Scientist: The target is an Sm domain-containing protein from Vairimorpha: MVTCPQEYLQKHIGKYVEIQTYNNRKIEGILSGFDVYVNMYIKNAKDINYIGDVIINGSNIMFCNLK

The starting minibinder is: SLLPSPGEREENLKAAAQLERIIAEARQNLEENLAELRKEGESEAELAELRRFFEEKVAMNRRRFREKYGPGAAALANQ

Backbone model:
Amino acid sequence: MVTCPQEYLQKHIGKYVEIQTYNNRKIEGILSGFDVYVNMYIKNAKDINYIGDVIINGSNIMFCNLK
Amino acid sequence: SLLPSPGEREENLKAAAQLERIIAEARQNLEENLAELRKEGESEAELAELRRFFEEKVAMNRRRFREKYGPGAAALANQ
Repeated sequence: MVTCPQEYLQKHIGKYVEIQTYNNRKIEGILSGFDVYVNMYIKNAKDINYIGDVIINGSNIMFCNLK
Repeated sequence: SLLPSPGEREENLKAAAQLERIIAEARQNLEENLAELRKEGESEAELAELRRFFEEKVAMNRRRFREKYGPGAAALANQ
């Protein structure tokens, strides 16, 4: 389930996002892309620690805050 | 059904408060984004659609919380 219309999310590819997950993590980084399930590809992701490039499963995304 | 223990009730209250903090932060972010879109000339109809979509996500998350923790905790989440 998307947190905003996908056309709007597309405009934020290459920009900074803050993702709140259902397992109580707040992950931020550069939105590199997403698929039809809204799995999000995040570059230079971090929470408390640097994580690197990751894919965040769309089903675990509570909110995607677009910065 | 069984009433939650005092420890379970306290944990449910904390979870409800956390959910509402998360929603408040997300709503503030949405309103900042809508303000930028309005300044860029986006129509009020588009802004309303984005807001409607967001509020639907808020309602869905409150429903999921209620289903996980029961009606008493959901009432606290809706303060």

Colleague: Every structure and effect here comes from a computed prediction of the interface, not from measurement.

Scientist: Is L19M+N29Y worth synthesizing if I want tighter binding?

Colleague: No, it is predicted to bind far worse. In the starting template, binder Asn29 rests against target Asn65 and hydrogen-bonds to the Leu66 backbone, while binder Leu19 only grazes target Met62. Tyrosine may be too bulky here, but the design has no reliable placement, and neither mutation can be blamed alone.

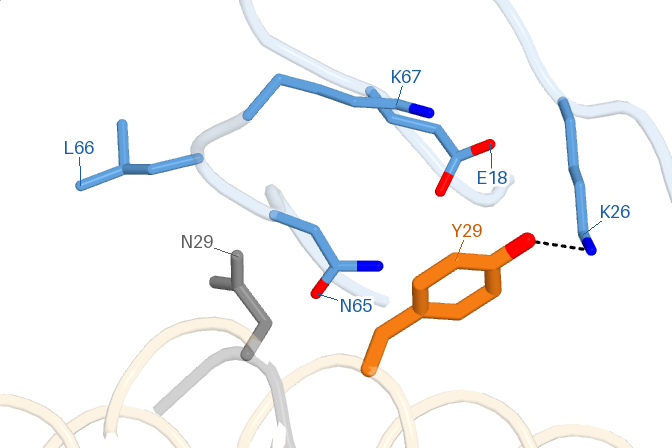
N29Y near target Asn65, Leu66 and Lys67, with the old side chain gray, the new one orange and target residues blue. Dashes in these pictures mark polar contacts in a single prediction; the text goes by what most predictions agree on, which may be fewer bonds.

Scientist: Does I22A+N29D do anything to binding at all?

Colleague: Yes, it weakens predicted binding. Binder Ile22 covers target Gln20, Met62 and Phe63, whereas alanine reaches only Gln20, although binder Leu19 picks up Met62. Binder Asp29 trades the backbone bond to target Leu66 for a hydrogen bond to Asn65 and a salt bridge with Lys67, but sits near the target's negative Glu18. The gains apparently fall short of the costs.

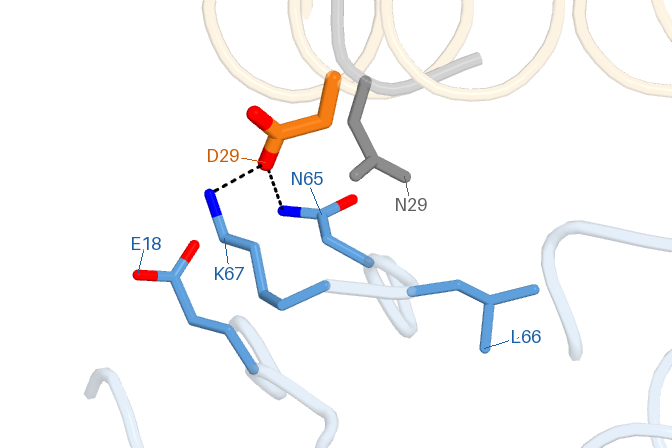
N29D with target Glu18, Asn65, Leu66 and Lys67.

Scientist: Would I regret ordering L19M+V58T?

Colleague: Probably; modelled binding gets much worse. Binder Met19 finds no lasting contact. On the binder's second helix, Val58 lies against target Phe63, which threonine hardly reaches, and binder Phe53 and Lys57 both lose target Thr3. A hydroxyl may suit that aromatic surface poorly, though its effect isn't isolated.

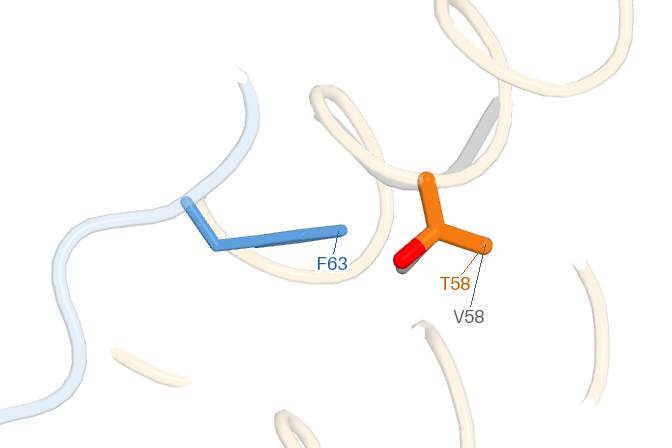
V58T beside target Phe63.

Scientist: If I22Q+A26Q were made, would it lose grip on the target?

Colleague: Yes, its grip is expected to loosen greatly. Ile22 and Ala26, on the binder's first helix, both touch target Phe63. Two long polar side chains could disrupt that hydrophobic fit, but no dependable bound structure emerges to show it.

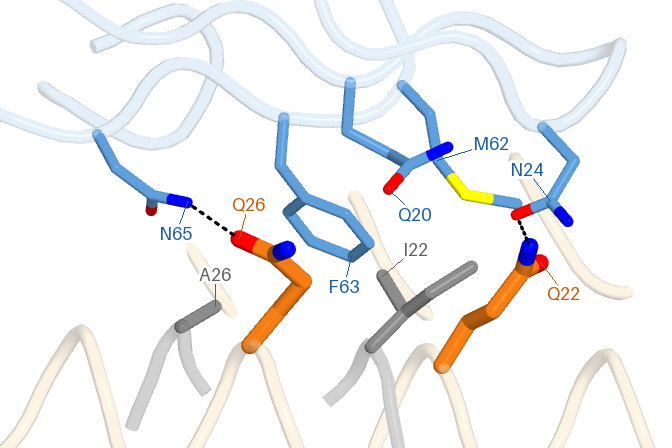
I22Q+A26Q with target Gln20, Met62, Phe63 and Asn65.

Scientist: True or false: F53Y+K57I makes a weaker binder.

Colleague: True, it is predicted to be weaker. Binder Phe53 spans target Val2, Thr3, Cys4 and Pro5, while tyrosine here keeps only Pro5. Replacing binder Lys57 with isoleucine exchanges target Met1 and Thr3 for Phe63, and binder Leu50 loses Pro5. Releasing the target's N-terminal loop is a plausible cause.

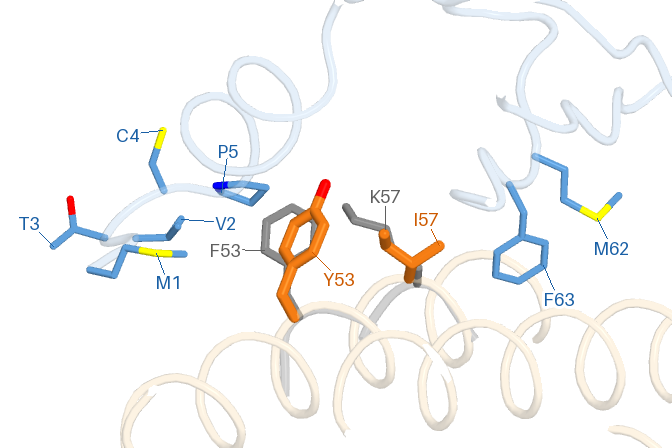
F53Y+K57I with target Met1 through Pro5, Met62 and Phe63.

Scientist: Is N33D+F53Y worth making for tighter binding?

Colleague: No, computed binding is far worse. This time binder Tyr53 stays along the loop and hydrogen-bonds to the target's Val2 backbone. Binder Asp33 bonds to target Tyr8, and binder Glu42 gains a salt bridge with target Lys11. However, binder positions 29 and 33 both lose their hydrogen bonds to the target's Leu66 backbone, which may matter more.

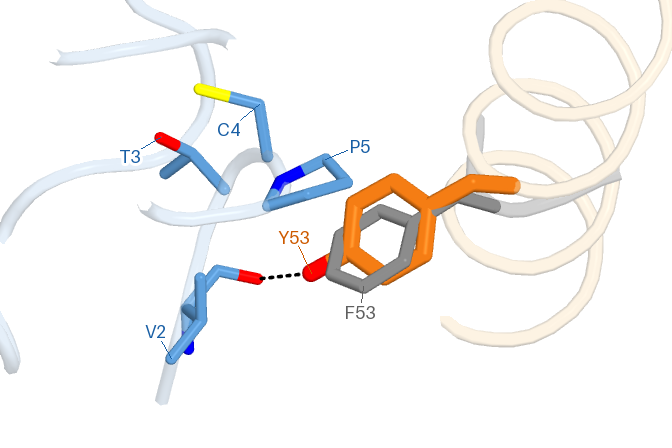
F53Y with target Val2, Thr3, Cys4 and Pro5.

Scientist: Does N33D alone affect binding?

Colleague: Yes, it sharply weakens predicted binding, so it could account for the previous result. Binder Asp33 again bonds to target Tyr8, and both bonds to the target's Leu66 backbone vanish. Asparagine's amide can donate a hydrogen bond to a backbone carbonyl and aspartate's carboxylate cannot, which is the likely problem. Binder Ile22 also loses target Met62, and binder Leu50 loses target Pro5.

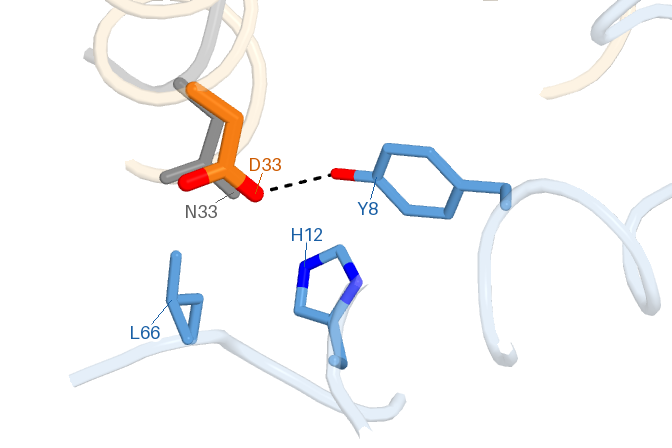
N33D with target Tyr8, His12 and Leu66.

Scientist: Is L37I+F53H an order I'd regret?

Colleague: Probably; binding is modelled as worse. Binder position 37 touches target Tyr8 with either side chain. Binder His53, though, retains only Pro5 of the target's loop, and binder Lys57 loses Thr3. The smaller, more polar ring may cover the loop less well, but L37I could contribute too.

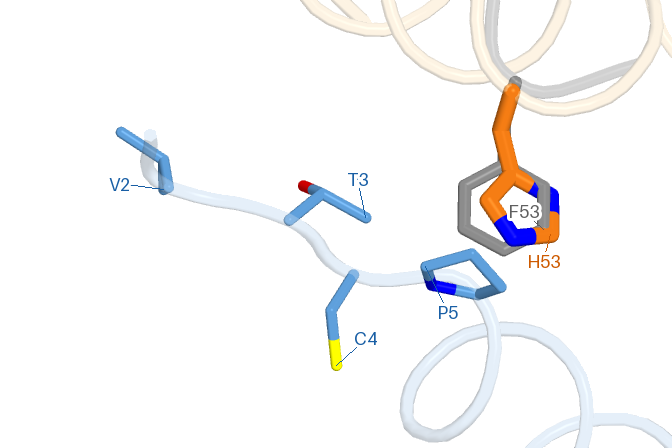
F53H with target Val2 through Pro5.

Scientist: Would N29K+N61Q lose its hold on the target?

Colleague: Yes, its predicted hold is far looser. In the template, binder Asn29 hydrogen-bonds to the target's Leu66 backbone, and binder Asn61 to target Tyr22. Longer side chains might overshoot those partners, but the design's position is too uncertain to tell.

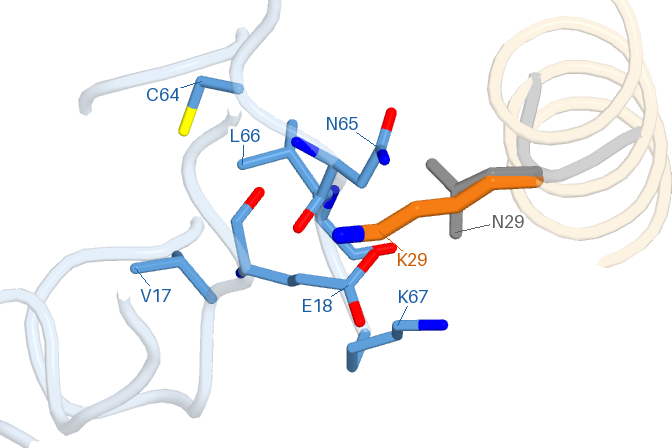
N29K laid onto the template's pose, with target Glu18, Asn65, Leu66 and Lys67.

Scientist: True or false: I23F weakens binding.

Colleague: True, and the predicted loss is large. Both side chains touch target Phe63, but contacts shift elsewhere. Binder Leu19 replaces Ile22 on target Met62, binder Asn29 bonds to the target's Met1 backbone, binder Phe54 gains target Val2, and binder Lys57 loses target Thr3. This suggests the larger ring disturbs the fit.

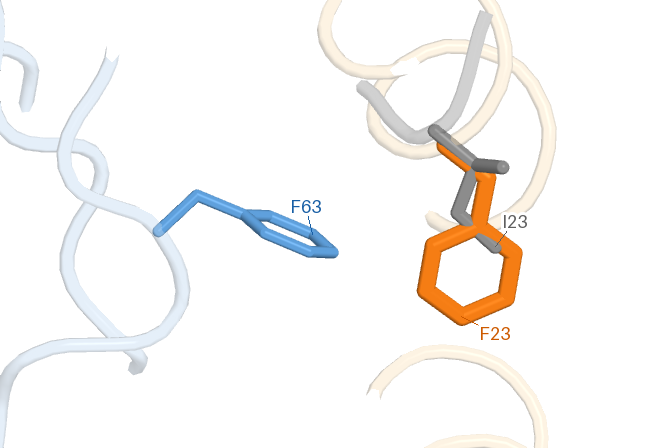
I23F beside target Phe63.

Scientist: If I want tighter binding, is N61V worth synthesizing?

Colleague: Yes, likely worth it: predicted binding improves, and this becomes the template. Binder Val61 gives up the hydrogen bond to target Tyr22 but still leans on it, and adds Met62 and Phe63. Binder Leu19 and Lys57 gain target Met62, and Lys57 bonds to the target's Ile61 backbone. A compact hydrophobic group seems to suit this patch, even though binder Ile22 loses target Met62 and binder Phe53 loses target Thr3 and Cys4.

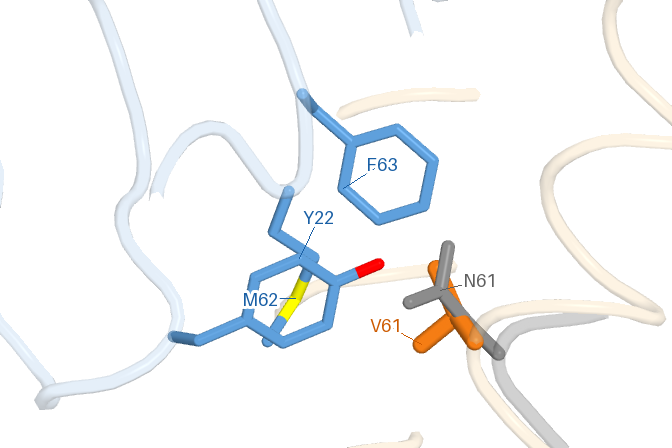
N61V with target Tyr22, Met62 and Phe63.

Scientist: Does F53L do anything on that template?

Colleague: Yes, it weakens modelled binding. Binder Leu53 keeps target Pro5 and adds Thr3, while binder Met60 loses target Met1. Those contacts don't clearly explain the drop, though a flat ring may suit proline better than a branched chain does.

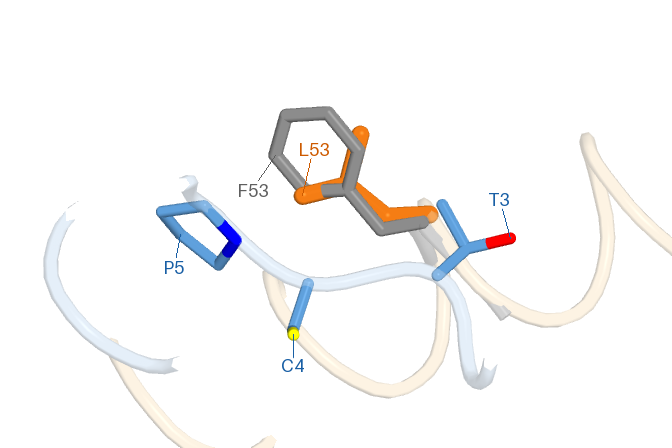
F53L with target Thr3, Cys4 and Pro5.

Scientist: Would I regret ordering A26S+M60H?

Colleague: No, it improves predicted binding and becomes the template. Binder Ser26 keeps alanine's contact with target Phe63 and adds a hydrogen bond to Asn65. Binder His60 touches target Met1, as methionine does. Binder Phe53 regains target Cys4, and binder Lys57 adds target Val2 and a bond to the Met62 backbone. Serine may help by adding a bond with little bulk, but the credit belongs to the pair.

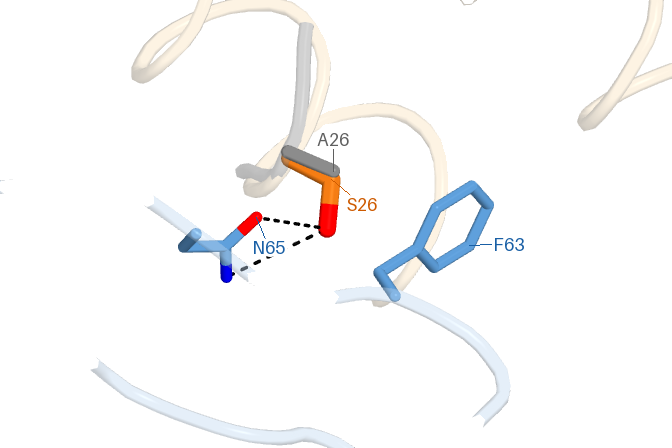
A26S with target Phe63 and Asn65.

Scientist: If L13R+F53Y were made, would its grip loosen?

Colleague: No, its expected grip stays about the same, and the template is kept. Binder position 13 has no persistent target contact with either residue. Binder Tyr53 loses target Val2 but keeps Cys4 and Pro5, which may be enough.

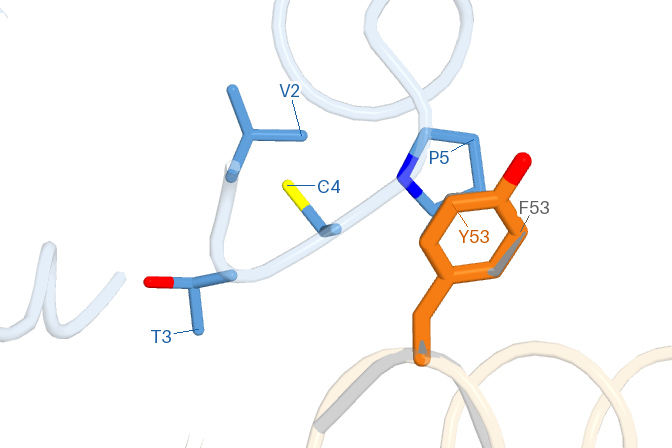
F53Y alongside target Val2 through Pro5.

Scientist: True or false: K57Q+V61F makes a weaker binder.

Colleague: True, far weaker by prediction, with no trustworthy bound arrangement. In the template, binder Lys57 hydrogen-bonds to the backbones of target Met1, Ile61 and Met62, and binder Val61 nestles against target Tyr22, Met62 and Phe63. Shorter, neutral glutamine may fail to sustain those bonds, and phenylalanine may crowd the patch. Either or both could be responsible.

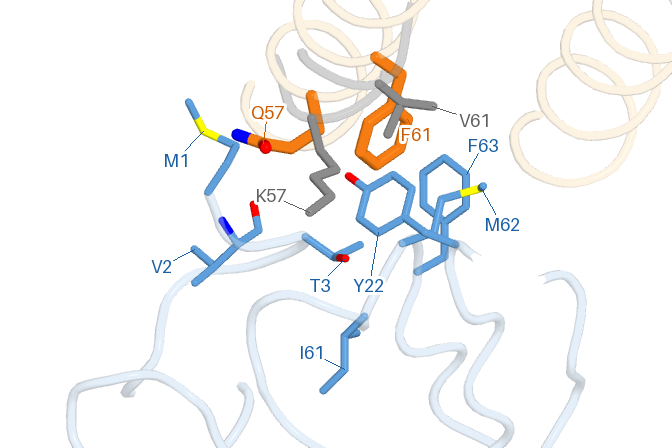
K57Q+V61F laid onto the template's pose, with target Met1, Tyr22, Ile61, Met62 and Phe63.

Scientist: Is F53Y alone worth making for tighter binding?

Colleague: Probably not; predicted binding looks about unchanged, so the template stays. Binder Tyr53 again holds target Cys4 and Pro5 without Val2. On this template, the added hydroxyl appears tolerated but brings no benefit.

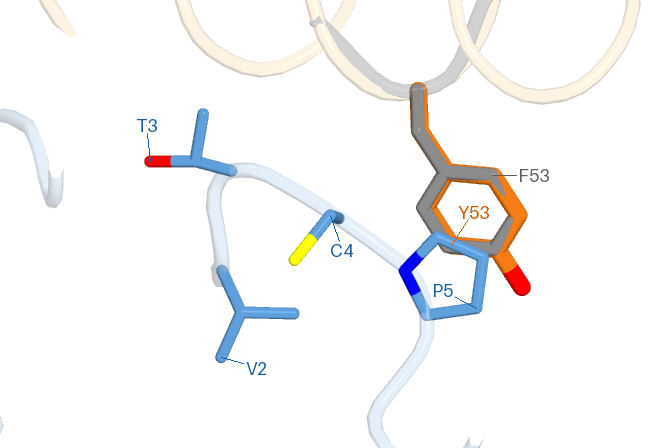
F53Y against target Val2, Thr3, Cys4 and Pro5.

Scientist: Which design comes out best overall?

Colleague: A26S+M60H+N61V, which is predicted to bind far better than the start, with a confidently modelled interface: SLLPSPGEREENLKAAAQLERIIAESRQNLEENLAELRKEGESEAELAELRRFFEEKVAHVRRRFREKYGPGAAALANQ

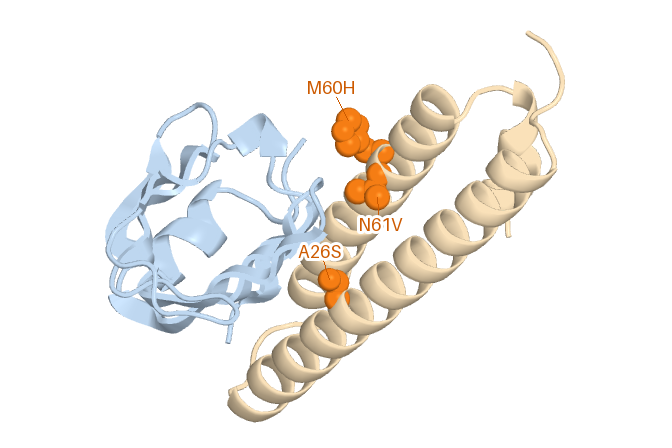
The final complex, with the target pale blue, the binder pale orange and the side chains changed by A26S+M60H+N61V as orange spheres.

Scientist: What does this target want from a binder?

Colleague: The predictions favor hydrophobic cover over target Tyr22, Met62 and Phe63, supplied by binder Leu19, Ile22, Ile23, Phe54, Val58 and a compact Val61. Binder Leu37 and Leu50 cover target Tyr8, and phenylalanine or tyrosine at binder position 53 suits target Cys4 and Pro5.

Around that core, they favor hydrogen bonds: binder Asn29 and Asn33 to the target's Leu66 backbone, and binder Lys57 to the backbones of target Met1, Ile61 and Met62. Small binder Ser26, bonding to target Asn65, is favored together with binder His60 against target Met1.

On the binder, they argue against aspartate at 33, phenylalanine at 23 and leucine at 53. Less certainly, because the mutations come in pairs, they disfavor replacing Ile22, Asn29 or Lys57, making position 58 polar, or putting larger side chains at 26 and 61.